# Mutations in a minibinder against a bacterial DUF7352 domain-containing protein

Target, a DUF7352 domain-containing protein: MSRAVWKFVLTPKCTISMPEGAELLHVAAQGGEVCLWALVNPERPVETRRFRAFGTGHAIPAGLSLRFVGTALLAGGALVFHVFEERGQ

Starting binder: NKSPVEKLYEMLGNVSPKEFREHRRFLEKYFPDGETSLDQLRSIRKKVKKSDRKTRRIVLALLFMLWLIMEEENPDDDYDDDYDDDYQ

Computed backbone of the complex, before any changes:
């Protein structure tokens, strides 16, 4: 089984196509973008996963099934974004 | 009733005066009349991604926050897939 770490660029409310069963590793800022790294098997079929970002102190809508993934610090720490995966439950 | 750009200025008011002036300068360049839309945001982001490293690091971060504020104001918007087939 050949695996690799892939980088995905996120927006605040987005869908991302990933190989099935990807393991989410890290969220960080790179080049002014909020990025997600995941361990993938490139040979697996693609599935769609959903992500939300929220700023510190901002309200999170009720009724979402969210799993925390990580936090990115941008603009020298002036802007902080918390990334969650939204599950279909 | 504050616009998304005005709300962003309020959040930046917690940074040093030097950082605030730098961020404000970029916001005034790209949003001179304070109006925002997702189409405008995407257009500016596309242009900025071709800019120098400093501009990308500052402006992309500001656009991400502005996008977040706009989503908070209109929470029923569809999921964004502007990184669709071209970024996979």
């Amino acid at each position: 089984m050949s695996r690799a770490v892939w980088k995905f660029v996120l927006t605040p409310k987005c869908t991302i196509s990933m190989p099935e069963g990807a393991e989410l590793l890290h969220v960080a800022a790179q080049g002014g973008e909020v990025c997600l790294w995941a361990l993938v098997n490139p040979e697996r079929p693609v599935e769609t996963r959903r992500f939300r970002a929220f700023g510190t102190g901002h309200a999170i809508p009720a009724g979402l099934s969210l799993r925390f993934v990580g936090t990115a610090l941008l603009a020298g720490g002036a802007l902080v974004f918390h990334v969650f995966e939204e599950r279909g439950q | 009733n504050k616009s998304p750009v005005e709300k962003l200025y309020e959040m930046l008011g917690n940074v040093s005066p030097k950082e605030f002036r730098e961020h404000r300068r970029f916001l005034e360049k790209y949003f001179p009349d304070g109006e925002t839309s997702l189409d405008q945001l995407r257009s500016i982001r596309k242009k900025v991604k071709k800019s120098d490293r400093k501009t990308r690091r500052i402006v992309l971060a500001l656009l991400f926050m502005l996008w977040l504020i706009m989503e908070e104001e209109n929470p029923d918007d569809d999921y964004d897939d502007d990184y669709d087939d071209d970024y996979q």

All structures here are computed rather than measured, and every binding outcome is a prediction drawn from them.

## 1. Leu60Val and Tyr79Phe

Binder Leu60, in helix 4, rests against target Gly32 and Glu33. Tyr79, in the binder's tail loop, contacts target Lys13, Cys14, Thr15 and Arg50 and hydrogen-bonds to Glu86. Relative to the starting design, the first reference, this variant is predicted to reduce binding sharply. No reliable complex emerges. The shorter valine or the missing tyrosine hydroxyl could be responsible.

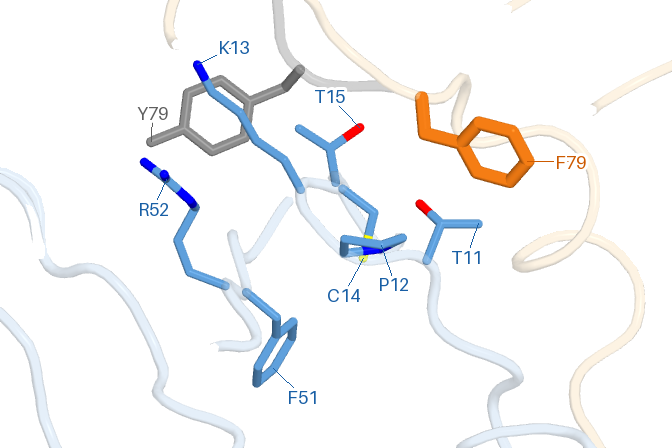
Tyr79Phe overlaid on the reference pose, with the old side chain gray, the new one orange, and target residues including Lys13, Cys14 and Thr15 blue. Each close-up shows one of several predicted models, with close polar atoms joined by dashes; the discussion ignores those that don't recur across predictions.

## 2. Leu62His and Asp76Glu

Leu62 in helix 4 grazes target Leu79, and Asp76 in the tail grazes target Lys13. The change is predicted to decrease affinity. His62 sits against Leu79, while Glu76 finds no lasting partner. A polar ring may suit that hydrophobic neighbor poorly.

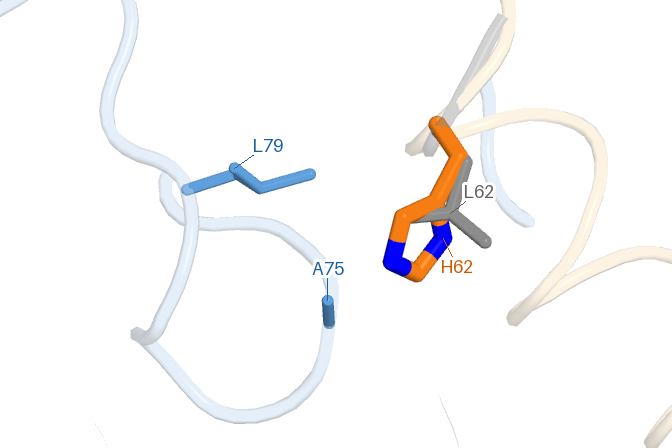
Leu62His with target Ala75 and Leu79.

## 3. Arg45Glu and Tyr79Asp

Arg45 in helix 3 forms a salt bridge with target Glu33, and Tyr79 lies along the target's Lys13 strand. Carrying these mutations, the binder is expected to be much weaker than the reference. Its placement becomes uncertain, plausibly because Glu45 repels Glu33 and aspartate cannot replace a broad ring.

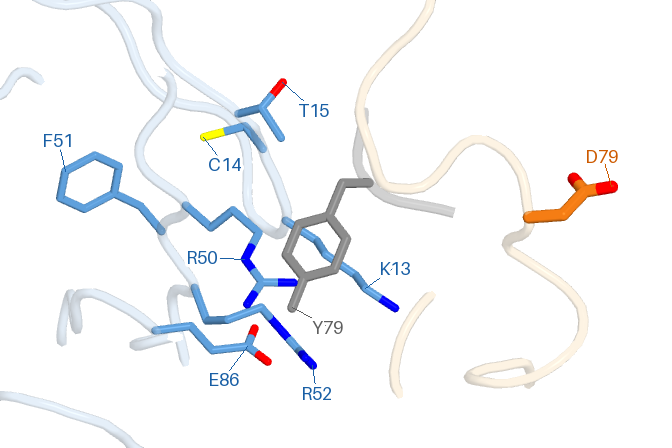
Tyr79Asp overlaid on the reference pose, with target Lys13, Arg50 and Glu86.

## 4. Ala61Tyr and Asp80Ile

Ala61 in helix 4 touches target Leu74. Asp80 in the tail hydrogen-bonds to target Thr11 and pairs its backbone with Lys13 and Thr15. The predicted effect is reduced binding. Tyr61 reaches target Gly32, Leu74, Ala75 and Leu79, and Ile80 keeps the backbone pairing but not the Thr11 bond. Binder Phe64 and Leu68 lose target Ala53 and Phe54, respectively, so the bulky tyrosine may displace the helix.

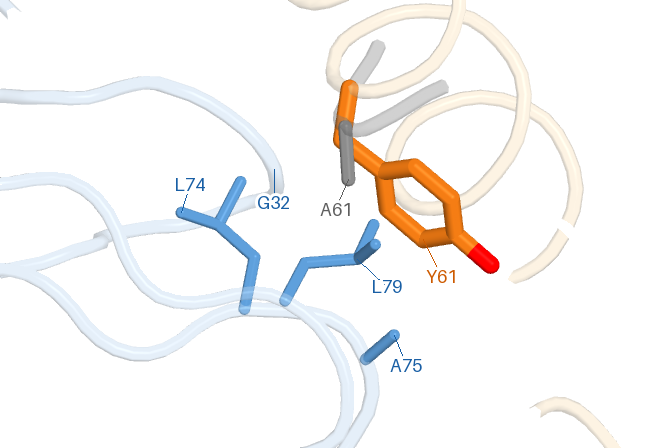
Ala61Tyr with target Gly32, Leu74, Ala75 and Leu79.

## 5. Phe64Gly and Glu72Val

Both positions lie in helix 4. Phe64 nestles among target Thr11, Pro12, Val34, Ala53 and Phe81, and Glu72 hydrogen-bonds to target His58. Modelled affinity falls steeply, and no dependable pose remains. Glycine probably leaves this largely hydrophobic pocket empty and loosens the helix, though Val72 may contribute.

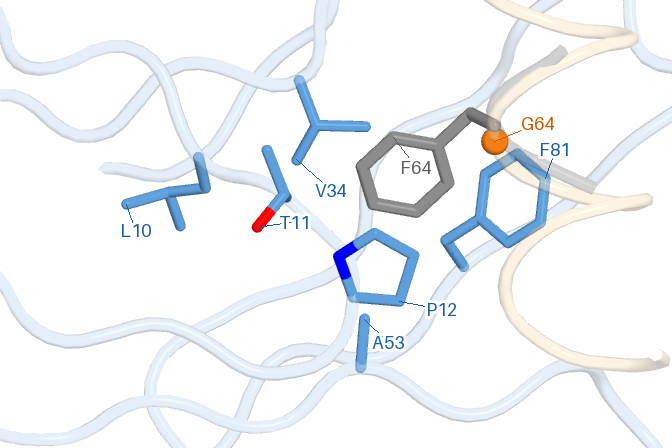
Phe64Gly overlaid on the reference pose, with target Pro12, Val34 and Phe81.

## 6. Leu68Phe and Glu72Met

Leu68 in helix 4 contacts target Pro12, Phe54 and Phe81, while Glu72 meets target His58. With both mutations, the binder is predicted to be stronger, and it becomes the reference. Phe68 keeps the leucine's partners and adds Ala53 and His58, and Met72 lies against His58 without the hydrogen bond. Fuller coverage of this aromatic patch likely helps, though neither mutation is tested alone.

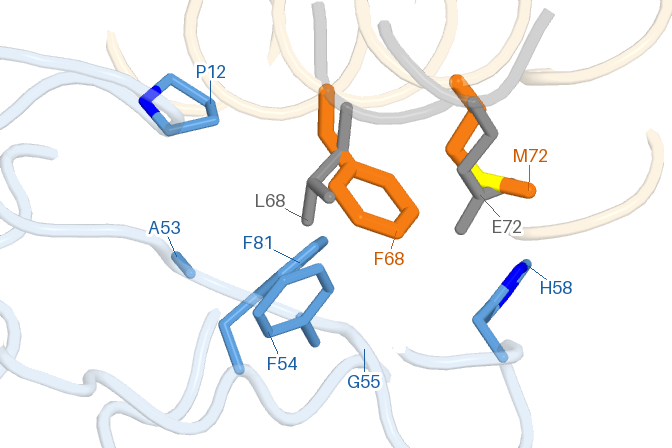
Leu68Phe and Glu72Met with target Pro12, Phe54, His58 and Phe81.

## 7. Asn14Phe and Glu71Met

Asn14 in helix 1 brushes target Ala78, and Glu71 in helix 4 forms salt bridges with target Lys13 and Arg52. This variant is predicted to reduce binding. Phe14 remains peripheral, and Met71 touches Lys13 without either bridge. The lost charge pairing is one candidate cause, but a largely exposed phenylalanine is another.

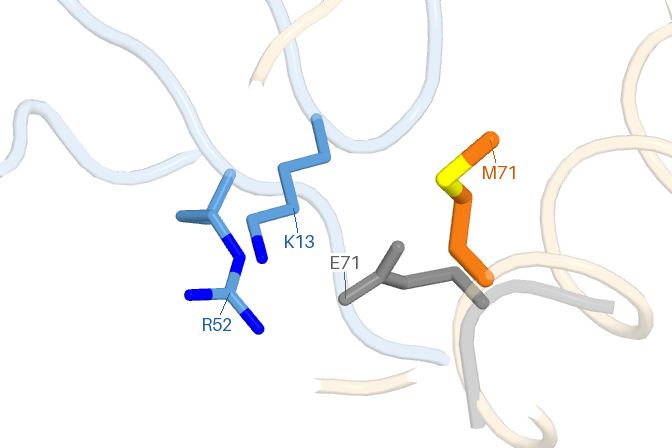
Glu71Met with target Lys13 and Arg52.

## 8. Phe64Gly and Glu71Lys

Phe64 fills its pocket, now also touching target Leu74, and Glu71 pairs with target Lys13 and Arg52. The change greatly decreases computed affinity and yields no trustworthy complex. The pocket presumably empties again, while Lys71 would face two positive charges.

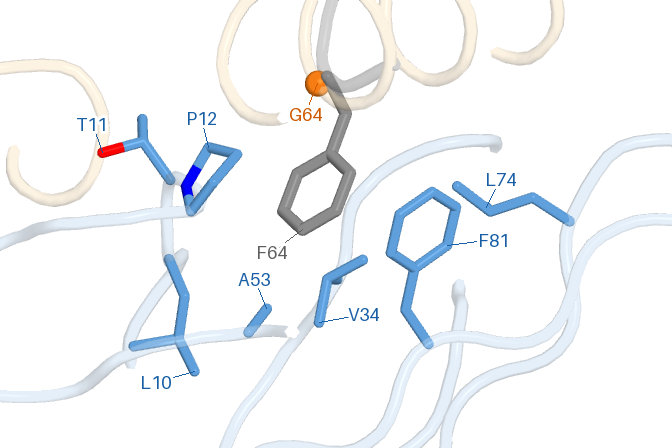
Phe64Gly overlaid on the reference pose, with target Val34, Leu74 and Phe81.

## 9. Met11Leu and Tyr79Gln

Met11 in helix 1 touches target Leu79. Tyr79 spans target Lys13 to Thr15, Arg50 and Arg52 and bonds to Glu86. The resulting binder is expected to be far weaker. Leu11 only skims target His58, and Gln79 holds no stable contact, suggesting that a flexible amide cannot anchor the tail as tyrosine does.

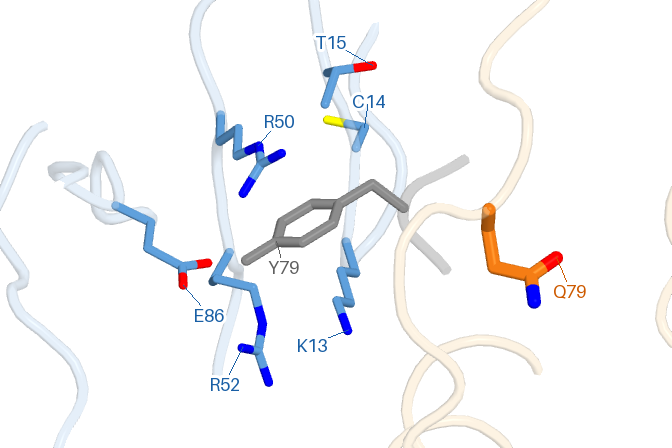
Tyr79Gln with target Lys13, Arg50, Arg52 and Glu86.

## 10. Asn14Arg and Arg57His

Asn14 lies at the edge of target Ala78, and Arg57 in helix 4 rests on target Gly31. The predicted result is weaker binding. Arg14 has no consistent partner, and His57 retains Gly31. Binder Met11 and Glu19 lose their target contacts, so the helix 1 side may shift, but the cause is unclear.

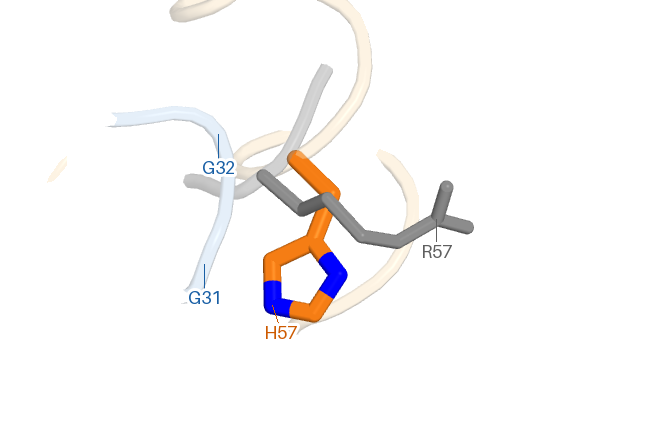
Arg57His with target Gly31 and Gly32.

## 11. Gln40Lys and Phe68Thr

Gln40 in helix 3 makes no persistent target contact, whereas Phe68 touches target Pro12, Ala53, Phe54, His58 and Phe81. The change lowers predicted affinity. Lys40 stays off the interface, and Thr68 keeps only Pro12 and Phe81. The small, polar threonine probably underfills the patch.

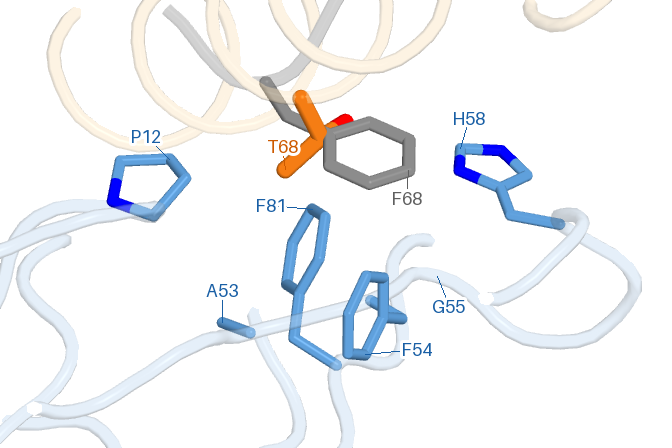
Phe68Thr with target Pro12, Phe54, His58 and Phe81.

## 12. Glu71Pro and Tyr79His

Glu71 and Tyr79 both engage target Lys13 and Arg52, and the tyrosine also bonds to target Glu86. Carrying these mutations, the binder is modelled as much weaker, with no well-defined pose. Proline may distort the end of helix 4, and histidine may be too short to reach Glu86.

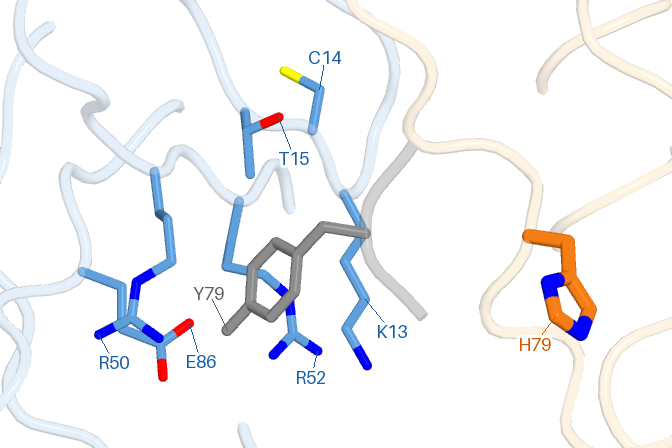
Tyr79His overlaid on the reference pose, with target Lys13, Arg52 and Glu86.

## 13. Ala61Pro and Asp80Glu

Ala61 now makes a backbone hydrogen bond with target Gly32, while Asp80 bonds to target Thr11, Lys13 and Thr15. This variant is predicted to reduce binding. Pro61 still touches Gly32 but loses the bond, as expected of a residue without an amide hydrogen. Glu80 keeps its backbone pairing but releases Thr11. Either loss could matter.

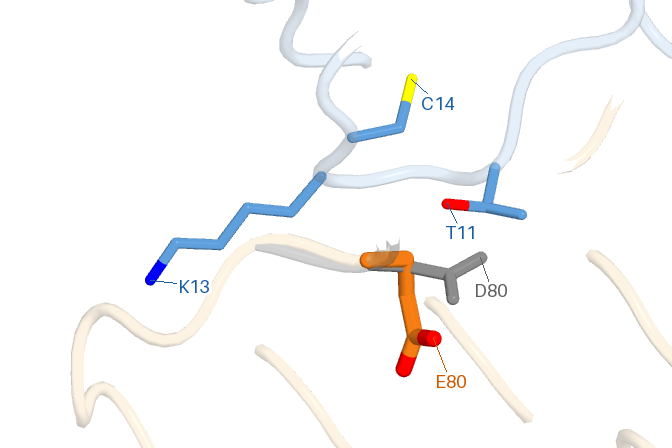
Asp80Glu with target Thr11, Lys13 and Cys14.

## 14. Ala61Glu and Trp67His

Ala61 adjoins target Gly32, and Trp67 in helix 4 covers target Thr11 and Pro12. The change increases predicted affinity, making this variant the reference. Glu61 keeps the Gly32 bond, reaches target Leu74 and Ala75, and hydrogen-bonds to the Ala75 backbone. His67 retains the tryptophan's partners, and binder Asp82 gains contacts with target Thr15, Ile16 and Ser17. The added hydrogen bonds may explain the gain, which belongs to the pair.

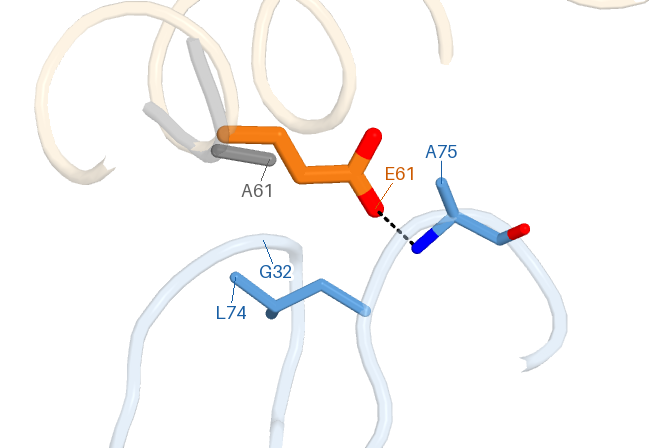
Ala61Glu with target Gly32, Leu74 and Ala75.

## 15. Leu63Ile and Met65Ile

In helix 4, Leu63 has no regular target partner, and Met65 contacts target Leu79 and Phe81. The binder is predicted to be no different from the reference, which stays. Ile63 remains uninvolved and Ile65 keeps both contacts, so either hydrophobic side chain seems adequate at 65.

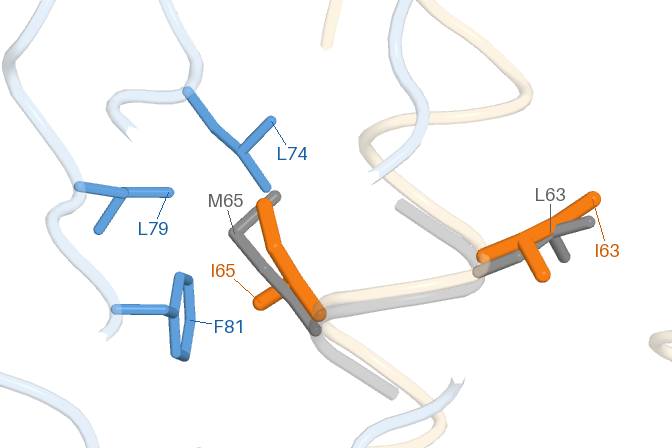
Met65Ile and Leu63Ile with target Leu74, Leu79 and Phe81.

## 16. Lys7Leu and Glu71Val

Binder Lys7 in helix 1 lacks a stable contact, while Glu71 bridges to target Lys13 and Arg52. This variant does essentially nothing to predicted binding and is not retained. Leu7 stays uninvolved, and Val71 touches Lys13 without the bridges. These therefore appear dispensable here, making their loss a doubtful explanation for variant 7.

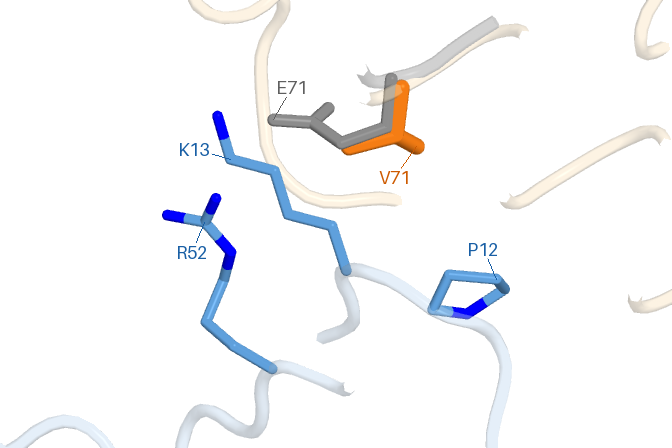
Glu71Val with target Pro12, Lys13 and Arg52.

## 17. Pro75Ala and Gln88Arg

In the tail, the Pro75 backbone hydrogen-bonds to target Lys13, and Gln88 grazes target Lys7. The change leaves computed affinity about the same, and the reference stands. Ala75 in the binder lets go, but the neighboring Asp76 backbone bonds to Lys13, perhaps compensating. Arg88 remains marginal.

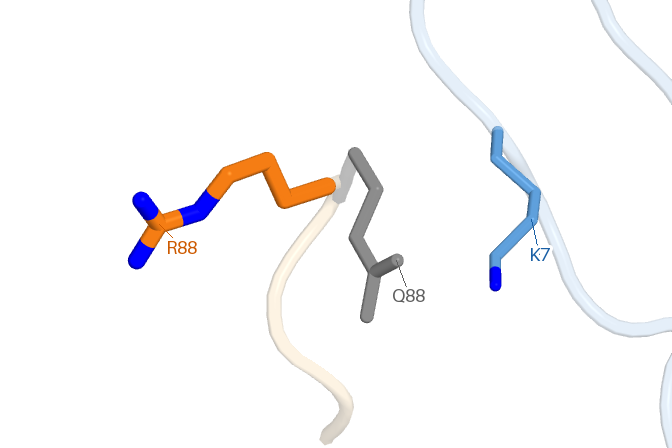
Gln88Arg with target Lys7.

## 18. Asp77Glu and Asp85Asn

Also in the tail, Asp77 bonds through its backbone to target Lys13, and Asp85 lies near the like-charged target Glu33. The binder is expected to match the reference, so neither mutation is kept. Glu77 preserves its bond, and Asn85 touches target Phe8 and bonds to the Val9 backbone. Binder Lys49 loses its salt bridge to Glu33, possibly offsetting these gains.

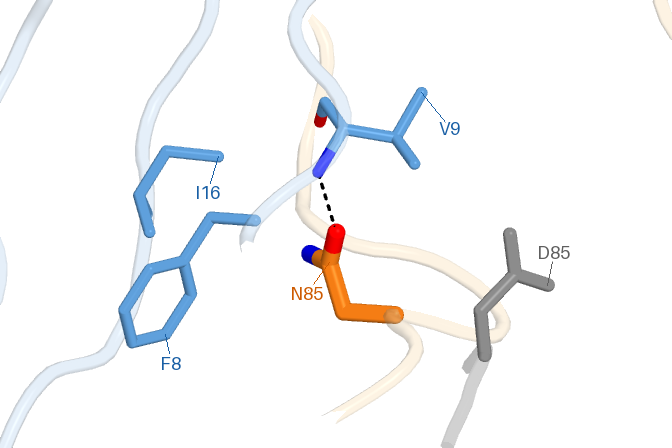
Asp85Asn with target Phe8, Val9 and Ile16.

## 19. Leu60Asn and Phe64Thr

Leu60 lies on target Gly32 and Glu33, and Phe64 contacts target Thr11, Pro12, Val34, Leu74 and Phe81. This variant is predicted to reduce binding severely. Asn60 and Thr64 hydrogen-bond to the backbone of target Gly31 and Gly32, respectively, but Thr64 loses Thr11, Pro12 and Val34. The new polar bonds apparently cannot replace hydrophobic burial.

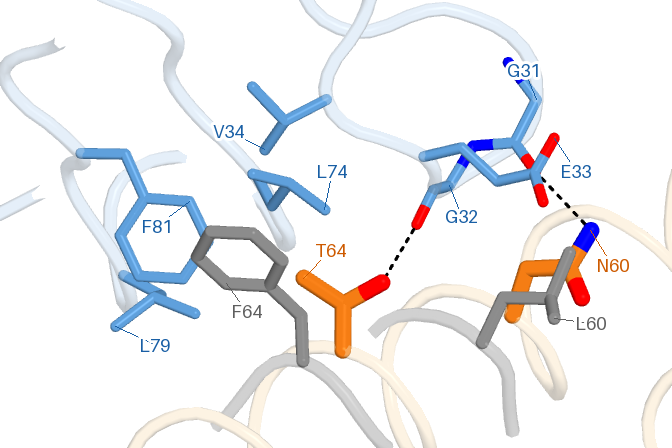
Phe64Thr and Leu60Asn with target Gly31, Gly32, Val34 and Phe81.

## The best design and what the target favors

Variant 14 is the best overall, carrying Ala61Glu, Trp67His, Leu68Phe and Glu72Met. It is predicted to bind far better than the start, with a confidently modelled interface.

Final binder: NKSPVEKLYEMLGNVSPKEFREHRRFLEKYFPDGETSLDQLRSIRKKVKKSDRKTRRIVLELLFMLHFIMEMENPDDDYDDDYDDDYQ

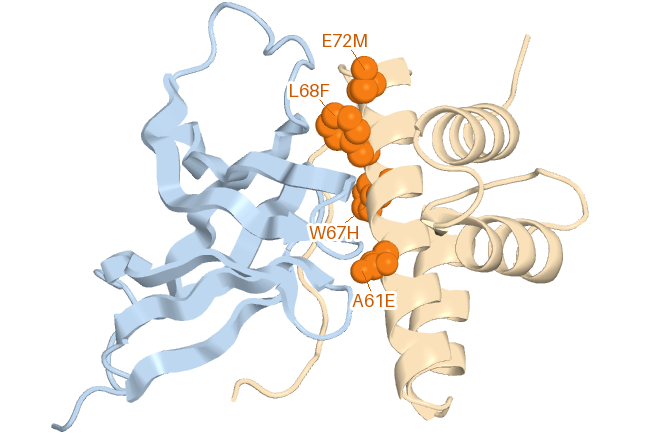
The final complex, with the target pale blue, the binder pale orange, and side chains that differ from the start as orange spheres.

The predictions favor a hydrophobic face on binder helix 4, although every mutation is tested in a pair. Phenylalanines at 64 and 68 cover the surface around target Pro12 and Phe81, supported by Leu60, methionine or isoleucine at 65, and Met72 against target His58. At the rim, Glu61 reaches the target backbone, and histidine suffices at 67.

In the tail, the predictions favor Tyr79, whose ring packs beside target Lys13 and whose hydroxyl can reach Glu86, with binder Asp80 and Asp82 pairing along the target strand. Binder Arg45 and Lys49 complement target Glu33, while position 71 tolerates valine.

The models argue against small or polar residues at 64 and 68, any tested replacement of Tyr79, tyrosine or proline at 61, and a negative charge at 45.